The target is an isomerase from Pedobacter cryoconitis, or possibly one domain of it: MQTIEESITQYGKAWSTKGLENIKMALKNCWTPVSTYVDTQNDMITGIDDLAAHINELHEQTPGNKLQQLSKVDHHHNSGRFSWEFTGPDGKKIPGMDFLEFNDQNQITSIVGFFGPFTDL

The starting binder is a nanobody: EVQLVESGGGLVQAGGSLRLSCAASGSTSNVRITGWYRQAPGKQRVVVASIIRDGAIFYSNSVKGRFTISRDNAKNTVYLQMNSLKPEDTAVYYCWLKLRSRDEYWGQGTQVTVSS

Modelled complex:
């Protein structure tokens, strides 16, 4: 049984994988047919097929983008968080973080993503 | 929904410049990504430049350094400044955008013709 850390690694790989079927394969063991993805830029996306289509579309529309995990997964009670950095094709870096929930098989059941740095007080 | 109107196309000599504008109207508060595609005769439509909401920008290799995409959020308008134009830049240029809902919208296209 894979760990939640391994699931997040597979999830991150999906975002750096080209080709719709390859992306689906990268999500196969870490995502479910009912898992949901939402972030500050996107309304909710449900399931493997629709998330893979979204990722594939992003690569087509911003060729050369990169998404890199910057922290370990901090988790408790089947919830977690980790930070990441989006690098646009022009080299612009946008920090972000994900809140996630996962099941007892360590499959990710929801991601809520936040683009941008935390706002200072 | 969203309506897109391009302007600024035309005929120009090689080495010249044009500025394309794309005005968006309707439900534009939720734009995730916007930009420009072009379609040369007999070719498929390809992305030229795009900008995501947080400001990251893509340029195709064929236009990098010559074209500049920019956005005026107050006017709901995206621009493509095209400098050092070449005959191979001849195409119909389409404005497009995609909302957070993944709904996609296209302009009617504006012809750019670069003569040698």
């Amino acid at each position: 049984m894979q760990t939640i850390e391994e699931s997040i690694t597979q999830y991150g790989k999906a975002w750096s994988t080209k080709g719709l079927e390859n992306i689906k394969m990268a999500l196969k063991n870490c995502w479910t047919p009912v898992s949901t993805y939402v972030d500050t830029q996107n309304d909710m996306i449900t399931g493997i097929d629709d998330l893979a289509a979204h990722i594939n579309e992003l690569h087509e529309q911003t060729p050369g983008n990169k998404l890199q995990q910057l922290s370990k997964v901090d988790h408790h009670h089947n919830s977690g968080r980790f930070s990441w950095e989006f690098t646009g094709p022009d080299g612009k870096k946008i920090p972000g973080m994900d809140f996630l929930e996962f099941n007892d098989q360590n499959q990710i059941t929801s991601i809520v993503g936040f683009f941008g740095p935390f706002t200072d007080l | 929904e969203v309506q897109l109107v391009e302007s600024g196309g035309g005929l120009v000599q090689a080495g010249g410049s044009l500025r394309l504008s794309c005005a968006a109207s309707g439900s534009t508060s939720n734009v995730r990504i916007t930009g420009w595609y072009r379609q040369a005769p007999g070719k498929q439509r390809v992305v030229v430049a795009s900008i995501i909401r947080d400001g990251a920008i893509f340029y195709s290799n064929s236009v990098k350094g010559r074209f500049t995409i920019s956005r005026d959020n107050a006017k709901n308008t995206v621009y493509l400044q095209m400098n050092s134009l070449k005959p191979e830049d001849t195409a119909v240029y389409y404005c497009w955008l995609k909302l957070r809902s993944r709904d996609e919208y296209w302009g009617q296209g504006t012809q750019v013709t670069v003569s040698s």

Residues are numbered sequentially along each chain, not by an antibody scheme. The site on the target takes in loop residues Thr40 to Asp43 and Ile45, a helix from Asp50 to Gln61 followed by Thr62 and Pro63, and strand residues Phe86, Lys92, Ile94 and Phe115 beside the Pro89–Asp90 loop. All structures, and all verdicts on whether binding goes up, goes down or holds, come from computation rather than measurement.

Each trial is made on the best design so far, the template, and compared with it. The starting template has no reliably modelled position on the target, so its residues have no assignable contacts.

Trial 1 is D54S, which exchanges an acid in the binder's CDR2 for a small, neutral hydroxyl side chain. The predicted outcome is a loss. Placement stays uncertain, and removing this charge is evidently not enough to help.

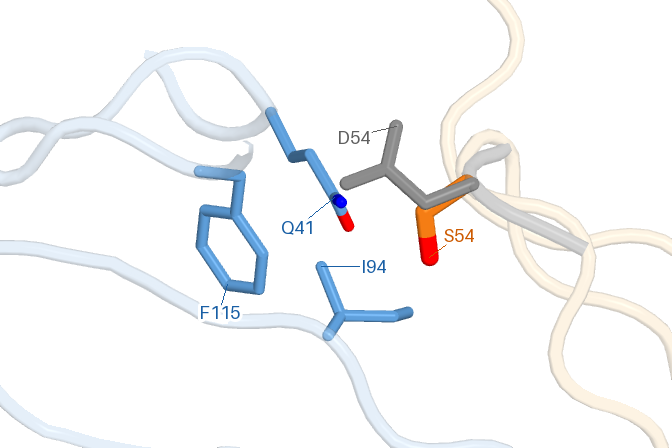
D54S near target Gln41, Ile94 and Phe115, with the old side chain gray, the new one orange and target residues blue. Only one of the repeated predictions is pictured each time, with dashes for its possible hydrogen bonds; the discussion ignores those that don't recur across predictions.

Trial 2, I33T, makes a branched CDR1 residue smaller and more polar. The replacement decreases predicted affinity. Neither version settles on the target, so no contact accounts for the difference.

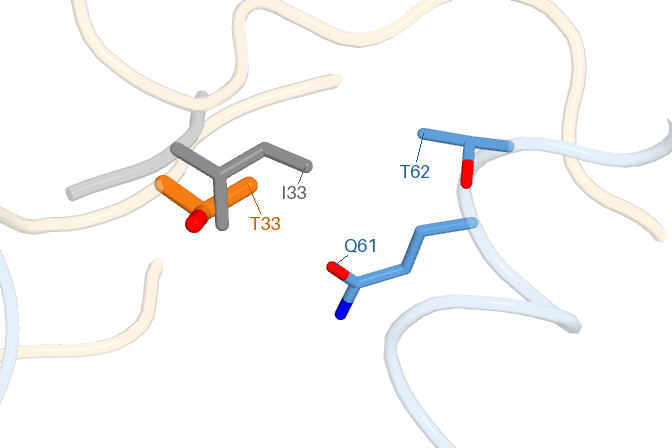
I33T with target Gln61 and Thr62.

Trial 3, I33V, shortens the same residue but keeps it nonpolar. Predicted binding is marked down, again without a dependable structure. Since valine and threonine both fare worse, isoleucine's extra carbon may matter.

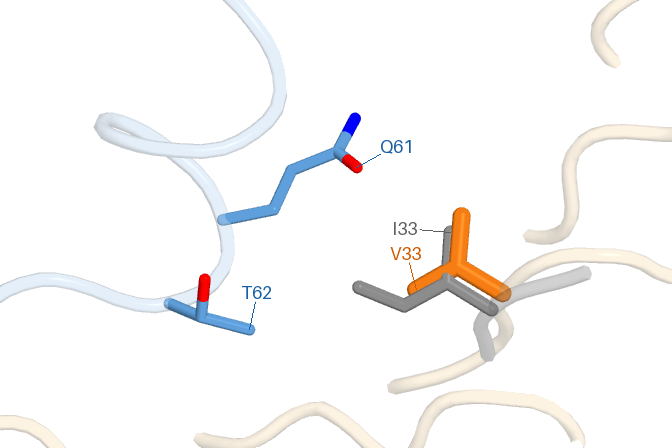
I33V with target Gln61 and Thr62.

Trial 4 is F58I, trading an aromatic ring in CDR2 for a branched aliphatic group. Modelled affinity falls. The binder remains unplaced, and we can only suspect that a flat ring suits this position better.

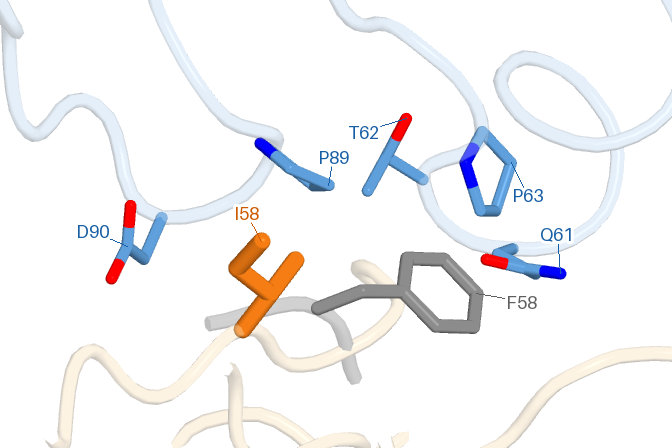
F58I with target Gln61, Thr62, Pro63, Pro89 and Asp90.

Trial 5, S50Q, puts a longer polar side chain at the start of CDR2. It is computed to bind more weakly. The model is too uncertain to say why.

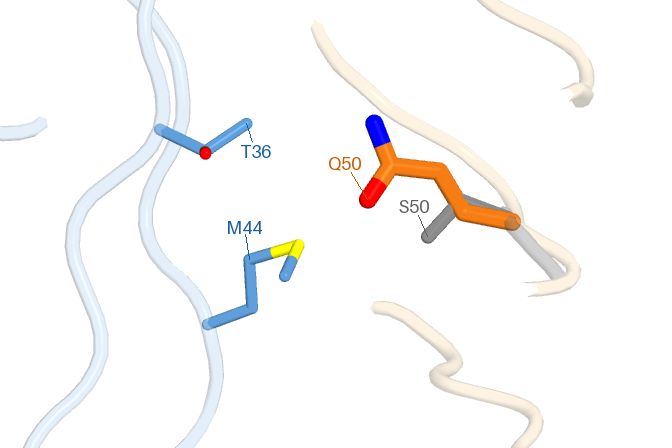
S50Q with target Thr36 and Met44, the old binder laid onto the new pose.

Trial 6, I33K+I57H, turns isoleucines in CDR1 and CDR2 into polar residues. Against the template, the prediction is a loss. No trustworthy interface appears, and the effects of the two replacements cannot be separated.

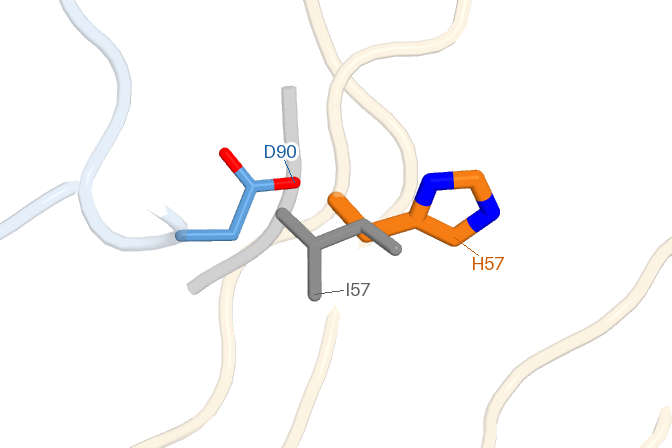
I57H with target Asp90.

Trial 7, I52A, cuts a CDR2 side chain back to a methyl group. This lowers expected affinity. Useful hydrophobic bulk may have gone, though there is still no firm placement to confirm it.

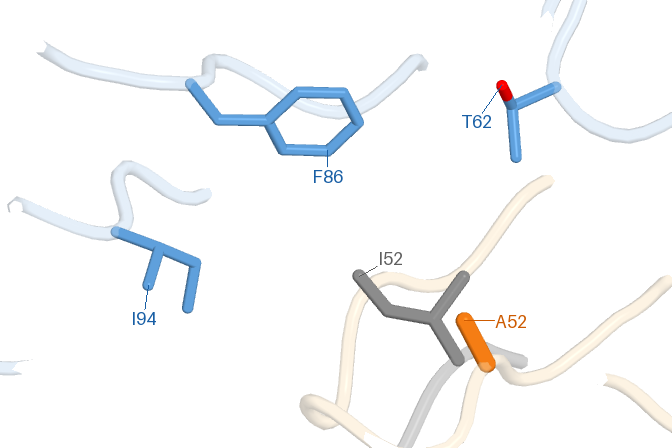
I52A with target Thr62, Phe86 and Ile94.

Trial 8, W96S, swaps a large indole at the base of CDR3 for a small polar group. The binding prediction goes down. With the complex still undefined, we cannot tell whether the ring serves the interface or the nanobody's own structure.

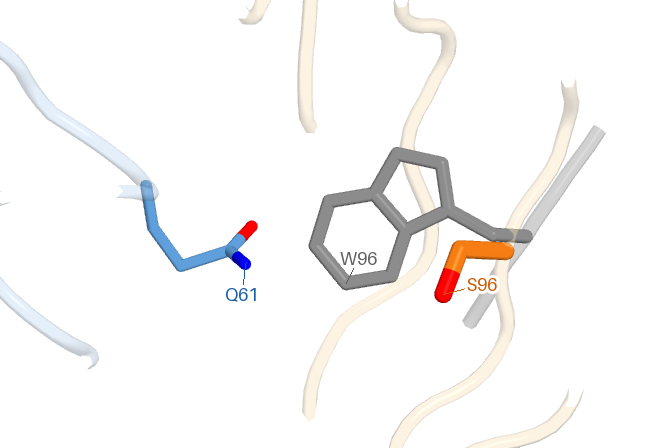
W96S with target Gln61.

Trial 9, D54I, gives a branched hydrocarbon to the CDR2 aspartate position, which has no assigned partners. Predicted affinity rises, and this variant becomes the template. The binder now takes a well-defined position, with Ile54 against target Gln41, Ile94 and Phe115. This largely nonpolar patch would be a costly place to bury a carboxylate. Since serine did not help, the benefit probably comes from adding hydrophobic surface.

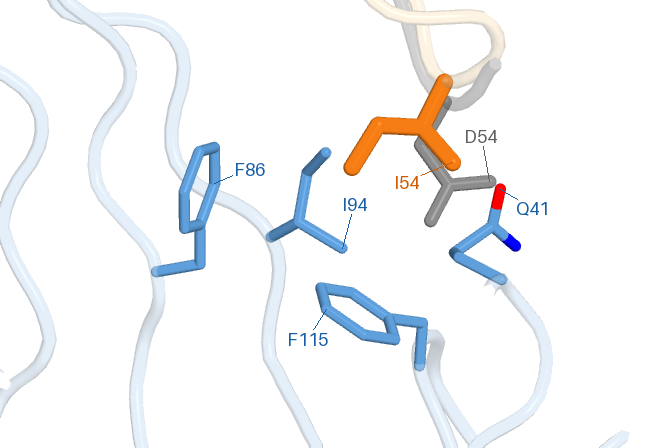
D54I with target Gln41, Phe86, Ile94 and Phe115.

Trial 10 is A56H. In CDR2, Ala56 only grazes target Phe86, Gly88, Asp90 and Lys92. The calculation gives weaker binding. The defined placement disappears, perhaps because an imidazole is too bulky or too polar for this spot.

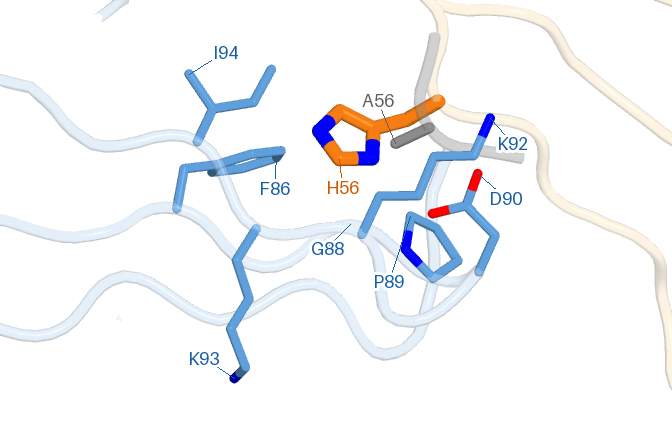
A56H with target Phe86, Gly88, Pro89, Asp90, Lys92 and Ile94.

Trial 11, A56P+R100V, revisits that alanine and also changes CDR3. There, Arg100 lies against target Gln41 and Asn42 and holds Asp43 by both a salt bridge and a backbone-to-backbone hydrogen bond. The predicted outcome is a wash, and the template stays.

Pro56 fits against target Phe86, Gly88, Lys92 and Ile94. Val100 keeps Gln41 and the backbone bond but gives up Asn42 and the salt bridge. Elsewhere, binder Arg32 gains a hydrogen bond to target Gln61, and binder Arg102 meets target Ile45. Gains and losses may cancel, or both replacements may be nearly neutral.

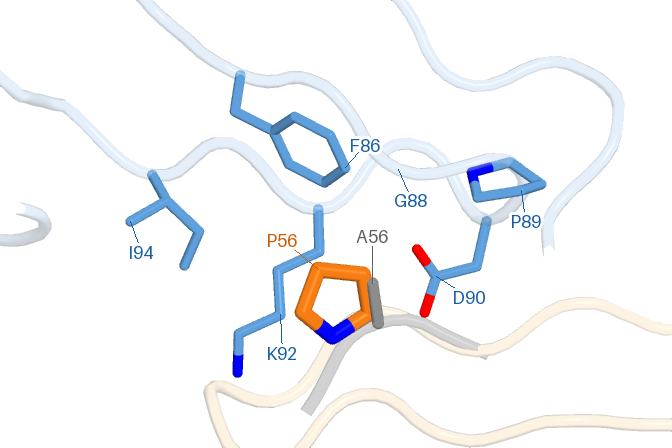
A56P with target Phe86, Gly88, Pro89, Asp90, Lys92 and Ile94.

Trial 12 is F58Y+K98V. Binder Phe58 rests on target Pro63 and Pro89, while Lys98 in CDR3 forms a salt bridge with target Glu57. The pair increases predicted affinity and is carried forward.

Tyr58 keeps both prolines, whose rings make good partners for an aromatic face. Val98 only brushes target Gln61, and binder Ala56 now presses on target Phe86. The lysine's salt bridge appears dispensable, but these contacts do not clearly explain the gain, and neither replacement can be credited alone.

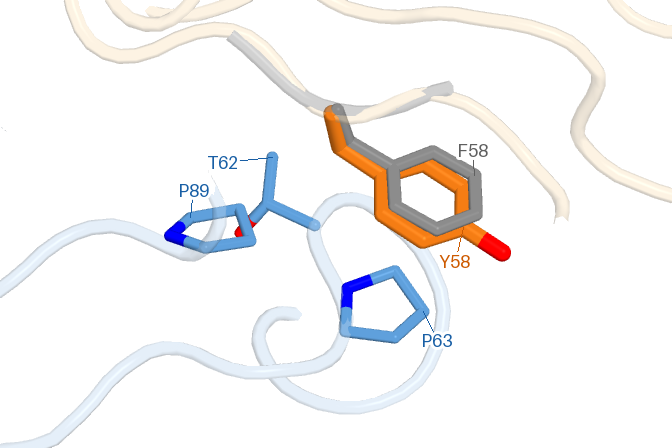
F58Y with target Thr62, Pro63 and Pro89.

Trial 13 is G55I+R100S. Gly55 in CDR2 makes faint contact with target Asp90 and Lys92, and Arg100 has its hold on target Gln41, Asn42 and Asp43. Predicted binding drops steeply.

Ile55 reaches target Gln41, Phe86 and Phe115. Ser100 retains Asn42 and the backbone bond, with a hydrogen bond to Asp43 in place of the salt bridge. The whole binder shifts: its Arg32, Ile52 and Arg53 find new contacts, but Ile33 and Ile52 leave target Thr62, and Ser50 loses its hydrogen bond to the target's Gln61 backbone. Ile55 may compete for the patch that Ile54 used, or distort a turn that needs glycine, although the serine could share the blame.

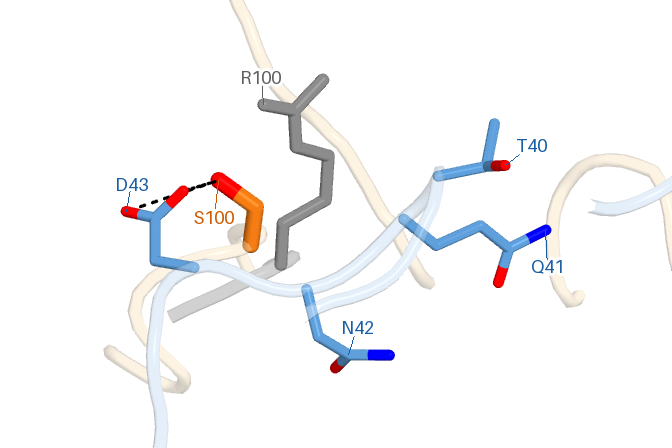
R100S with target Thr40, Gln41, Asn42 and Asp43.

Trial 14, I52L, moves the branch point of a CDR2 side chain that sits on target Thr62. Modelled affinity rises, giving a new template.

Leu52 touches both Thr62 and Phe86. Binder Ile57 gains a backbone-to-backbone hydrogen bond with target Asp90, and Arg32 bonds to target Gln61. Binder Ala56 moves from target Phe86 to Lys92, while Ile33 lets go of target Thr62. Leucine is the same size as isoleucine, so the likely advantage is a shape that seats CDR2 better.

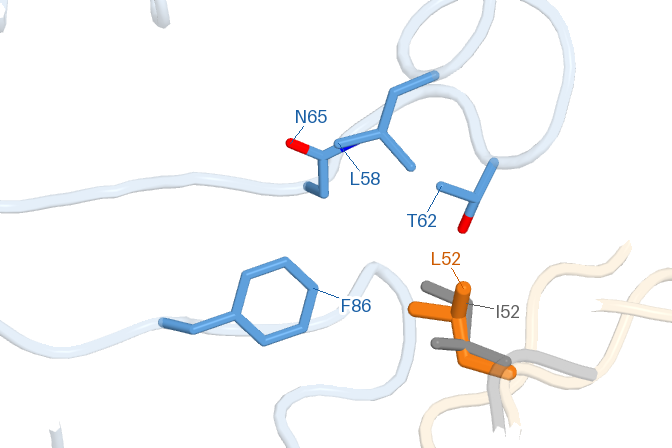
I52L with target Leu58, Thr62, Asn65 and Phe86.

Trial 15, I33F, enlarges the CDR1 residue that leans on target Gln61. Computed binding is far weaker. The binder again has no reliable placement, suggesting too little room for a ring. With the smaller residues also faring worse on the starting template, this position seems to demand a close fit.

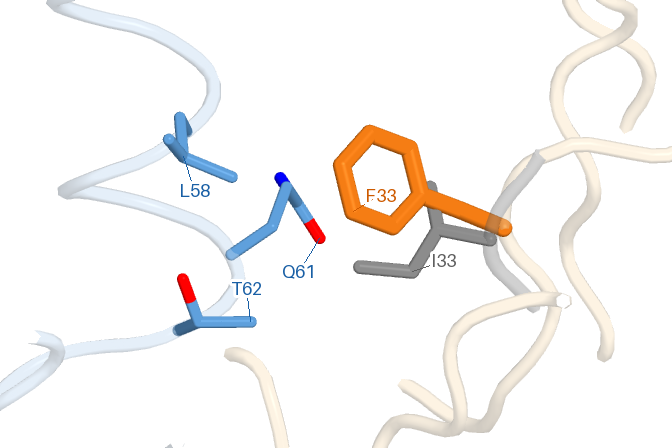
I33F with target Leu58, Gln61 and Thr62.

Trial 16, V98T, puts a hydroxyl in place of a methyl on a CDR3 residue that just reaches target Gln61. The predicted result is a loss.

Thr98 touches Gln61 just as lightly. Binder Glu104 gains a hydrogen bond to that glutamine and Ala56 regains target Phe86, but Arg32 and Ile33 lose their Gln61 contacts, and Ile57 loses its backbone pairing with target Asp90. The effect is probably indirect, through the positioning of neighbouring loops.

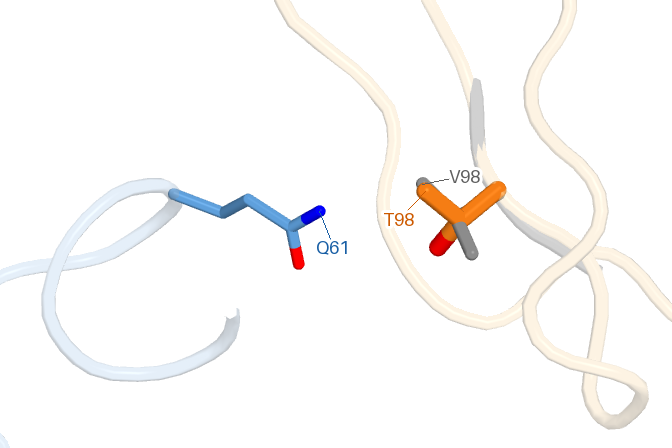
V98T with target Gln61.

Trial 17, R100Y, replaces the arginine that lies along target Gln41 and Asn42 and pairs with Asp43. Predicted affinity is essentially unaltered, so the template stands.

Tyr100 keeps the packing and the backbone bond, and exchanges the salt bridge for a hydrogen bond to Gln41. Binder Arg32 also meets target His54, and Arg53 meets target Gln41. The positive charge seems optional when other contacts compensate.

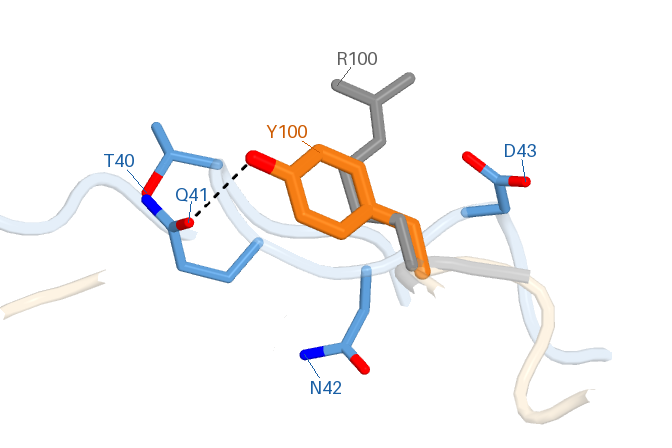
R100Y with target Thr40, Gln41, Asn42 and Asp43.

The best design overall comes from trial 14 and carries I52L+D54I+F58Y+K98V. It has a confidently modelled interface and is predicted to bind far better than the start.

Its sequence is: EVQLVESGGGLVQAGGSLRLSCAASGSTSNVRITGWYRQAPGKQRVVVASILRIGAIYYSNSVKGRFTISRDNAKNTVYLQMNSLKPEDTAVYYCWLVLRSRDEYWGQGTQVTVSS

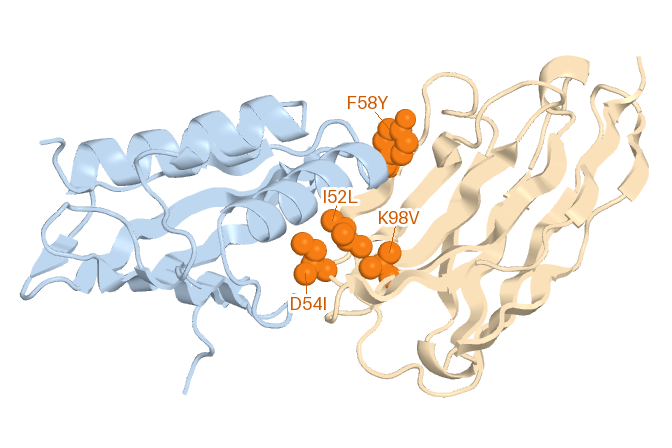
The final complex, with the target pale blue, the binder pale orange and side chains that differ from the start as orange spheres.

What does this target want? The predictions favor, above all, a nonpolar CDR2 of the right shape. Binder position 54 takes isoleucine against target Gln41, Phe86, Ile94 and Phe115. Position 52 takes leucine to span target Thr62 and Phe86, and position 58 an aromatic ring over target Pro63 and Pro89.

Target Gln61 is a second focus. Binder Ile33 and Trp96 lie against it, Arg32 hydrogen-bonds to it, and Ser50 bonds to its backbone. Main-chain pairing joins binder Ile57 to target Asp90 and binder position 100 to target Asp43. Arginine and tyrosine do about equally well at 100, and binder Arg102 supplies a salt bridge to target Glu57.

The predictions argue against aspartate or serine at binder position 54, histidine at 56, threonine at 98 and especially phenylalanine at 33. Gly55 is safest left alone, although it was changed only in a pair. More tentatively, since those models lack a firm placement, they disfavor shrinking binder residues 33, 52, 58 or 96, or lengthening Ser50.